# Nanobody design against a Thorarchaeota gelsolin-like domain

The surface covered by the nanobody comprised one face of a helix, the neighbouring strands near the N-terminus, and several loops. It belonged to a gelsolin-like domain-containing protein from a Thorarchaeota archaeon, and the sequence used may represent just one domain of that protein. Nothing was measured in the laboratory: every structure and outcome was computed.

Target sequence: MATAYQMHDDGTTEEVKFEKSGLSDDGVYCIVDDSSKSIFLWKGRNADVRSKFVGARAASQIRSQHGNGYRVHPIDAGEEPSDFWDSFD

Starting nanobody: DVQLQESGGGLVQAGGSLRLSCAASGSISSLLFMGWWRQAPGKEREFVARITTSGNTYLADSVKGRFTISIDSAENTLALQMNRLKPEDTAVYYCFAFNFTEYWGQGTQVTVSS

Computed backbone of the complex, before any changes:
């Protein structure tokens, strides 16, 4: 099961229950998948510049606290790799 | 601001068990996750375990199956149950908490004798 963090444009961040169809085009998400040791930085089409910047910094900080072997994968909405959605079933 | 205080460290024989506790106070509602790191003499600090606010846990491969991480939300206390301890587990164990600021306890010594 992946853990999702939603980044808000006012600088706040919260853990959210992640569902495959639930990513908002207005949002920035850090999605941690422990099985693949991946942190996906998912950036919605309408996310503002501040949220994208906060998300990038957050992904790096989250990675540093998750132990060895985790990698950050930036993803723009609509350009997801084919295996991205499979890691959440 | 978050304050963390570890307890429960000590000396234990190999194969034994020990339970560490970390009391959290202050602005804890903003934390994203808490966990444990450890540092043996002359080595770098090593990840042990973490738990998220929804209860998702992850443990380092070296402790998987032997250690369990949990949180008592009523007491705001993070716990690490350590079973089947080995001399290699000897270290100072640090509680940490994260909300893009890193909060660290002062550490508690765990010594596992053979």
């Amino acid at each position: 099961m992946a853990t999702a963090y939603q980044m808000h444009d006012d600088g706040t961040t919260e853990e959210v229950k992640f569902e495959k169809s639930g990513l908002s085009d207005d949002g920035v998400y850090c999605i941690v998948d422990d099985s693949s040791k991946s942190i996906f930085l998912w950036k919605g089409r309408n996310a503002d510049v501040r949220s994208k910047f906060v998300g990038a910094r957050a992904a790096s900080q989250i990675r540093s606290q998750h132990g060895n072997g985790y990698r950050v994968h930036p993803i723009d909405a609509g350009e997801e790799p084919s295996d991205f959605w499979d890691s959440f079933d | 601001d978050v304050q963390l205080q570890e307890s429960g460290g000590g000396l234990v024989q190999a194969g034994g068990s020990l339970r560490l506790s970390c009391a959290a106070s202050g602005s804890i509602s903003s934390l994203l996750f808490m966990g444990w790191w450890r540092q043996a003499p002359g080595k770098e600090r090593e990840f042990v375990a973490r738990i998220t606010t929804s209860g998702n846990t992850y443990l380092a491969d070296s402790v998987k199956g032997r250690f369990t991480i949990s949180i008592d939300s009523a007491e705001n206390t993070l716990a690490l149950q350590m079973n089947r301890l080995k001399p290699e587990d000897t270290a100072v164990y640090y509680c940490f908490a994260f909300n893009f600021t890193e909060y660290w306890g002062q550490g508690t010594q765990v010594t596992v004798s053979s």

Residues are numbered sequentially along each chain, not by an antibody scheme. Each mutant was made from, and compared with, the best design so far, called the current lead.

## 1. L32W + S54I

Modelling indicated that L32W + S54I weakened the interface with the target. The mutations enlarged a hydrophobic side chain in CDR1 and replaced a small hydroxyl-bearing one in CDR2 with a branched hydrocarbon. Neither the starting design nor the mutant could be placed reliably on the target, so contacts offered no explanation. The starting design remained the lead.

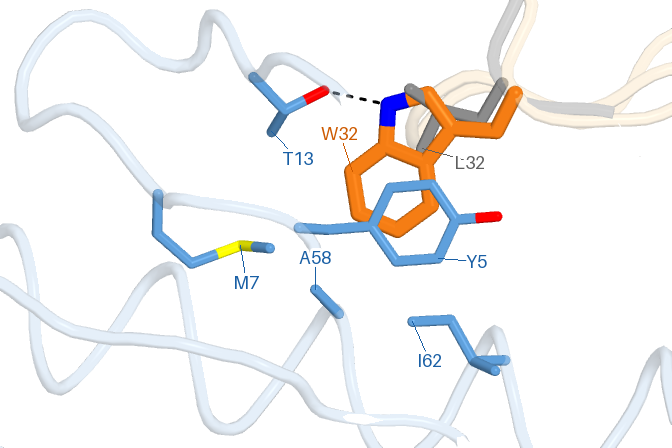
The binder's L32W near target Tyr5, Met7 and Thr13, with the old side chain gray, the new one orange and target residues blue. Each close-up shows one of several predicted models, with close polar atoms joined by dashes; the text goes by what most predictions agree on, which may be fewer bonds.

## 2. N56Y + F100N

The N56Y + F100N mutant was predicted to be the stronger binder, and it brought a well-defined pose. In CDR2, the new Tyr56 lay against the target's Asp34 and hydrogen-bonded to it. In CDR3, Asn100 formed hydrogen bonds with the target's Thr13 and the backbone of Gly11, while its own backbone bonded to the target's Gln61.

An amide can both donate and accept hydrogen bonds, which plausibly suited this polar strand better than a phenyl ring. Neither mutation was tested alone, however, so the credit could not be divided. Both were carried forward.

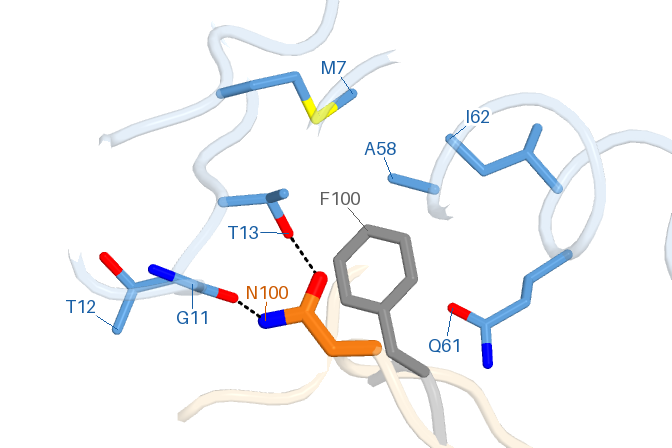
The binder's F100N beside target Gly11, Thr12, Thr13 and Gln61.

## 3. R50L + S54L

Following R50L + S54L, predicted binding was sharply reduced. In the lead, CDR2's Arg50 formed a salt bridge with the target's Asp34, hydrogen-bonded to His66 and Tyr70, and rested against His66. The binder's Ser54 bonded to the target's Glu15 through both backbone and side chain.

Leucine offers neither a charge nor a hydroxyl, and the mutant had no dependable pose. Stripping two polar anchors at once was the likely cause, though their shares were unresolved. The pair was discarded.

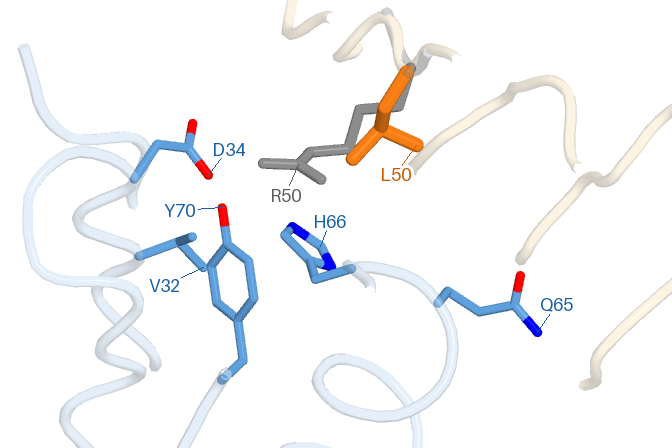
The binder's R50L, laid onto the earlier design's pose, near target Asp34, His66 and Tyr70.

## 4. Y58F

With Y58F on the binder, computed affinity roughly matched the current lead. This CDR2 ring lay against the target's Asp34 with or without its hydroxyl, suggesting that the ring supplied the useful contact. The hydrogen bond from the binder's Arg50 to the target's Tyr70 disappeared at no evident cost. With nothing gained, Tyr58 stayed.

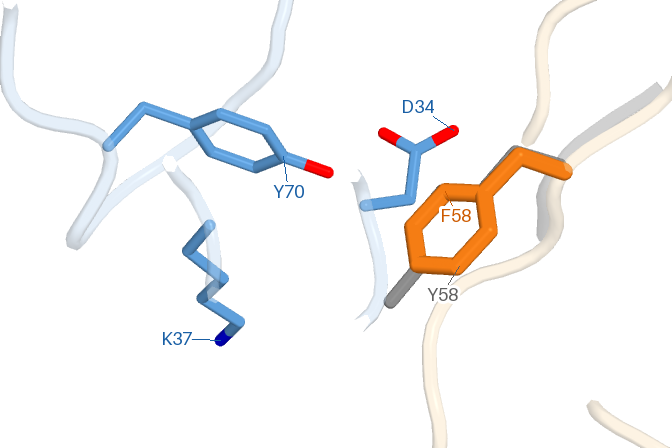
The binder's Y58F beside target Asp34, Lys37 and Tyr70.

## 5. F33P + F98Q

In the model, F33P + F98Q severely weakened the interface. Both phenylalanines had rested on the target helix, Phe33 of CDR1 against Gln65 and His66, and Phe98 of CDR3 against Gln61. Without them, the nanobody could no longer be positioned with confidence.

Losing two broad aromatic faces probably removed much of the grip on the helix, and proline may also have distorted CDR1. Neither mutation was kept.

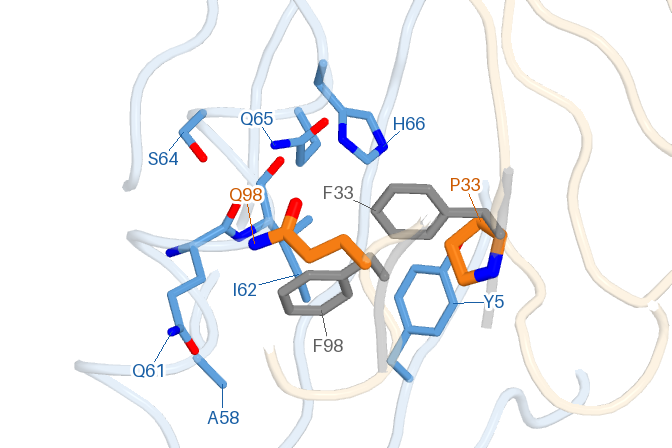
The binder's F33P + F98Q, laid onto the earlier design's pose, near target Gln61, Ile62, Gln65 and His66.

## 6. F33L

The F33L mutant was expected to bind more weakly than the current lead. Leucine preserved hydrophobic character where the binder's Phe33 had met the target's Gln65 and His66, yet the pose became uncertain. Hydrophobicity alone therefore seemed insufficient, perhaps because a flat ring fits against these side chains better than a branched chain does. Phe33 was retained.

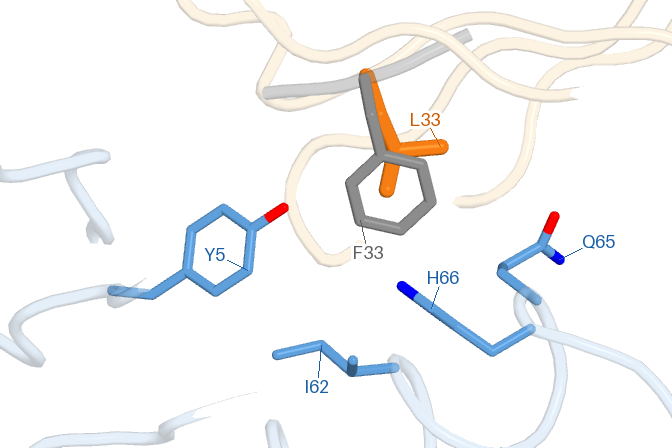
The binder's F33L among target Tyr5, Ile62, Gln65 and His66.

## 7. T53S

After T53S, modelled binding was enhanced. Threonine and serine at this CDR2 position made the same backbone and side-chain hydrogen bonds to the target's Glu15, so the contacts did not explain the gain. Dropping the methyl group may have let the loop settle more easily around the carboxylate. The mutant became the lead.

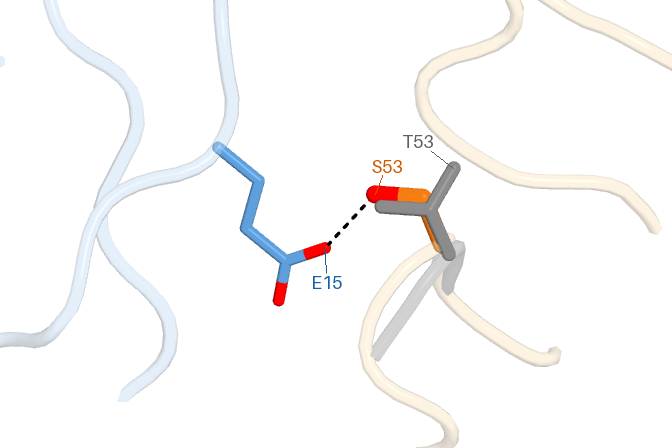
The binder's T53S beside target Glu15.

## 8. F98W

F98W raised predicted affinity relative to the current lead. The binder's Phe98 had touched the target's Gln61 and Ile62. Tryptophan kept both contacts, reached Ala58 on the helix and Thr13 on the strand, and hydrogen-bonded to Gln61. The larger indole, with its NH donor, appeared well suited to this partly polar space between helix and strand.

Nearby, the binder's Phe33 gained contacts with the target's Tyr5 and Ile62, and framework Trp37 bonded to the backbone of the target's Gln65. Two hydrogen bonds were lost, from the binder's Asn100 backbone to Gln61 and from its Glu102 to Gln65. Trp98 was carried forward.

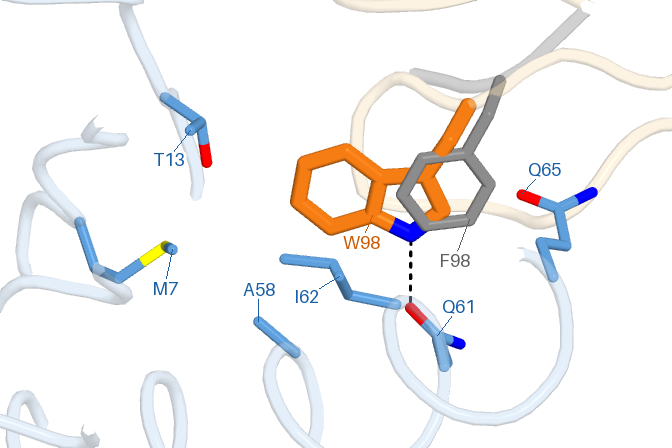
The binder's F98W among target Thr13, Ala58, Gln61 and Ile62.

## 9. E102S

The calculations showed E102S weakening the interface. Glu102 in CDR3 had stretched along the target's Gln61 and Gln65 to hydrogen-bond with Ser64. Serine managed only a hydrogen bond to Gln65, presumably because it was too short to span that stretch of helix.

The binder also lost the Ala97 backbone bond to the target's Gln65, the Phe33 contact with Tyr5 and the Trp98 contact with Thr13. The lead was unchanged.

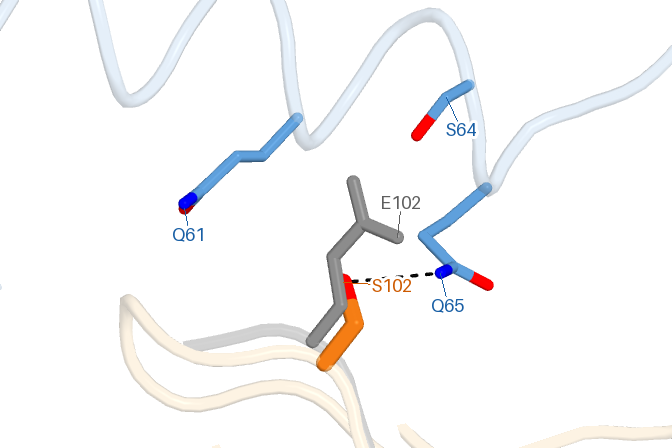
The binder's E102S beside target Gln61, Ser64 and Gln65.

## 10. S54A + F96W

The S54A + F96W mutant was predicted to be a much weaker binder. In CDR2, Ala54 only grazed the target's Glu15, where serine had been hydrogen-bonded. In CDR3, Trp96 lay against the target's Gln61, whereas phenylalanine had met Gln65.

The whole pose shifted. The binder's Phe33 left the target's His66 and picked up Gln61, while its Trp37 lost hold of Gln65, which met the binder's Phe47 and Arg50 instead. The missing hydroxyl, the bulkier ring or both could have been responsible. Neither mutation was adopted.

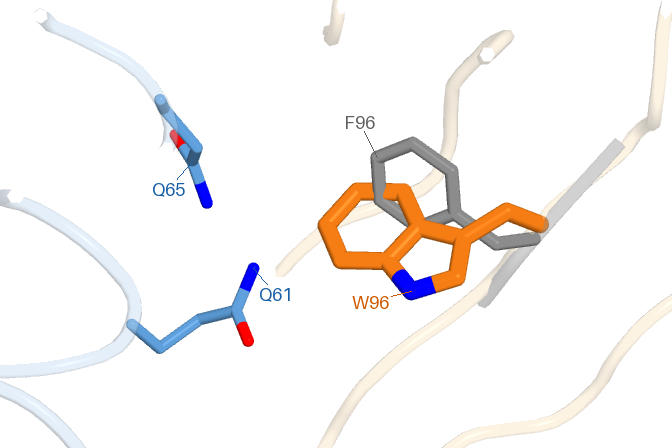
The binder's F96W near target Gln61 and Gln65, with the old binder laid onto the new pose.

## 11. F33W

Following F33W, computed binding fell steeply. The binder's Phe33 had been nestled among the target's Tyr5, Ile62, Gln65 and His66, and the tryptophan mutant had no reliable placement. Together with the leucine result, this suggested a site selective for shape, where an indole was probably too large. The lead kept its phenylalanine.

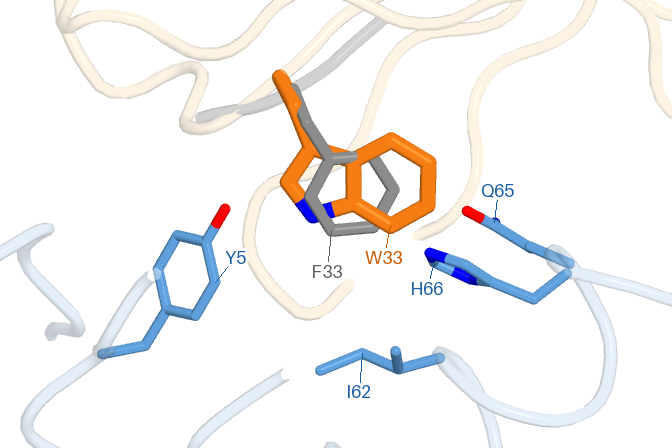
The binder's F33W among target Tyr5, Ile62, Gln65 and His66.

## 12. T52S

With T52S on the binder, predicted affinity increased. The hydrogen bond from this CDR2 position to the target's Glu15 persisted, and the new contacts arose elsewhere. The binder's Arg50 gained hydrogen bonds to the target's Tyr70 and His66 backbone, and the backbone of framework Phe47 bonded to the target's Asn68.

Removing a methyl while keeping the hydroxyl may have allowed slightly closer seating. This mutant became the lead.

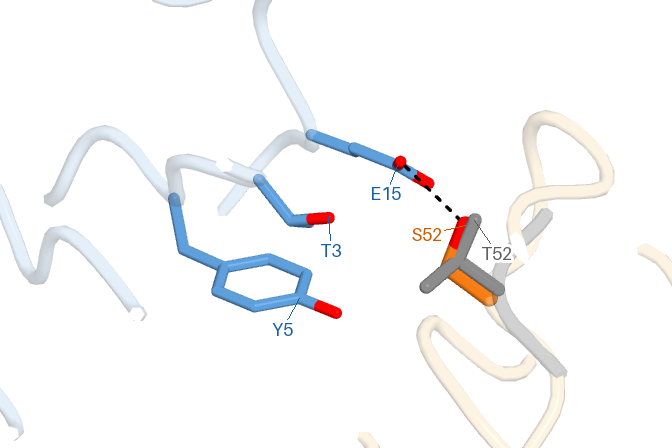
The binder's T52S near target Thr3, Tyr5 and Glu15.

## 13. R50G

Modelling indicated that R50G greatly weakened the interface. Glycine removed the side chain that had paired with the target's Asp34 and hydrogen-bonded to His66 and Tyr70, and no trustworthy pose remained. Unlike the earlier leucine mutant, this one isolated position 50. It pointed to the long, charged arginine as an anchor, although added backbone flexibility may have contributed. Arg50 stayed.

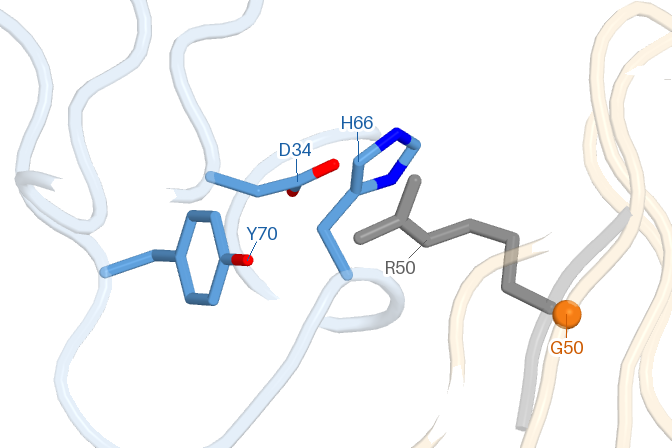
The binder's R50G, laid onto the earlier design's pose, near target Asp34, His66 and Tyr70.

## 14. F33R

The F33R mutant was expected to bind far more weakly than the current lead. It put a flexible, charged side chain where the binder's phenyl ring had fitted among the target's Tyr5, Ile62, Gln65 and His66, and the pose again became unreliable. Arginine probably matched the shape poorly, and partly burying its charge would have been costly. It was not kept.

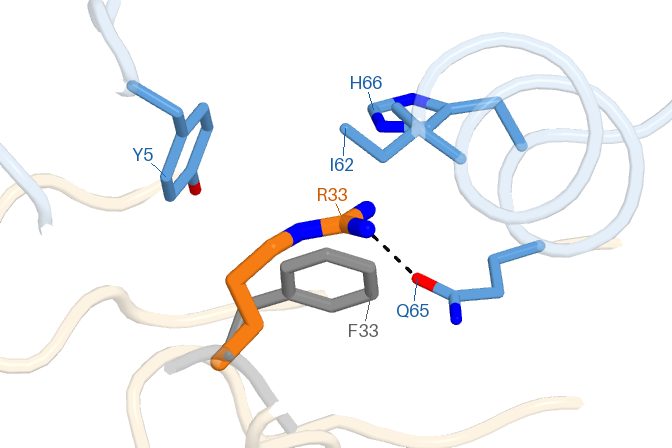
The binder's F33R among target Tyr5, Ile62, Gln65 and His66.

## 15. E102D

After E102D, modelled binding was reduced. Aspartate touched and hydrogen-bonded to the target's Gln65 but lacked glutamate's contacts with Gln61 and Ser64. As with serine, the binder's Ala97 lost its backbone bond to Gln65. Since the charge was preserved, reach seemed the likelier problem. Glu102 was retained.

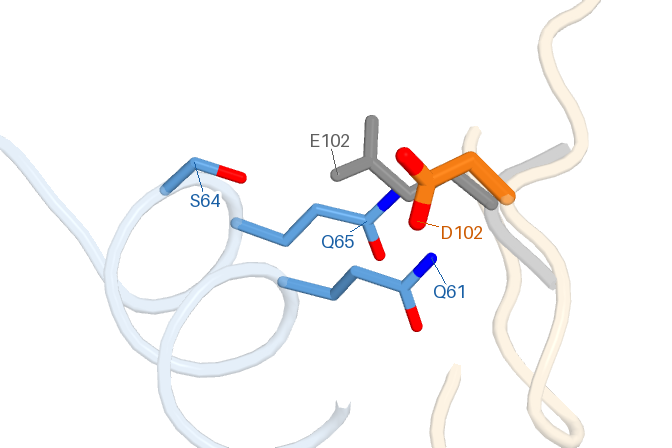
The binder's E102D beside target Gln61, Ser64 and Gln65.

## 16. E102Y

E102Y lowered predicted affinity relative to the current lead. Tyrosine lay against the target's Gln61 and hydrogen-bonded to its backbone and to Gln65, but it missed Ser64. The binder's Tyr56 gained a contact with the target's Thr3, and its Asn100 backbone bonded to Gln61. However, its Phe33 lost contact with Gln65, and its Trp37 with Gly67 and Asn68.

Length alone was evidently not enough. All three replacements at position 102 lacked the Ser64 bond, a plausible shared cause. The lead stood.

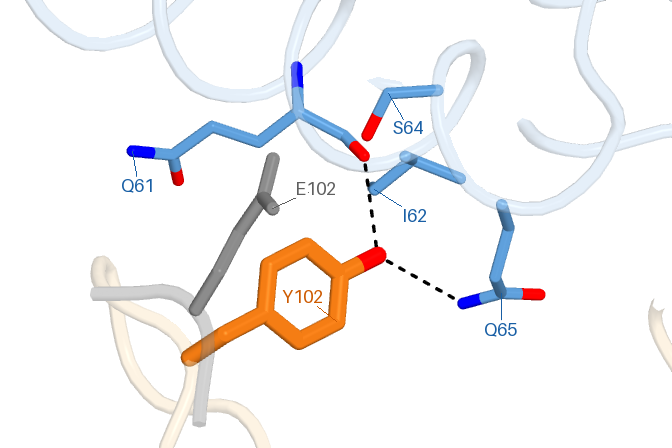
The binder's E102Y beside target Gln61, Ile62, Ser64 and Gln65.

## The best design

The best design was the lead established by mutant 12, carrying T52S + T53S + N56Y + F98W + F100N. Its predicted interface was confident and far better than that of the starting nanobody.

Final nanobody: DVQLQESGGGLVQAGGSLRLSCAASGSISSLLFMGWWRQAPGKEREFVARISSSGYTYLADSVKGRFTISIDSAENTLALQMNRLKPEDTAVYYCFAWNNTEYWGQGTQVTVSS

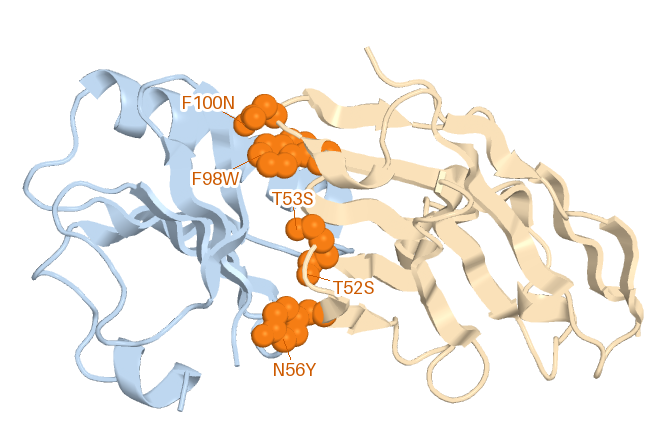
The whole final complex, with the target pale blue, the binder pale orange and side chains that differ from the start as orange spheres.

## What the predictions favored

The target helix favored aromatics of particular sizes: phenylalanine at binder position 33 and tryptophan at 98. Its Gln65 was a hub, also met by the binder's Trp37, Phe96, Ala97 and Trp104. Glutamate was preferred at binder position 102, where it reached the target's Ser64.

Around the helix, the favored contacts were largely polar. The target's Asp34, His66 and Tyr70 called for arginine at binder position 50, and its Glu15 was best served by serines at 52, 53 and 54. The binder's Asn100 and Tyr56 helped as a pair, though Tyr56 ended up against the target's Met1 instead of Asp34. Position 58 accepted either tyrosine or phenylalanine.

The predictions argued against replacing the binder's Phe33 or Arg50, and against shorter or aromatic substitutes for Glu102. Hydrophobic replacements for Ser54 and a larger ring at 96 also warranted caution, although they appeared only in double mutants.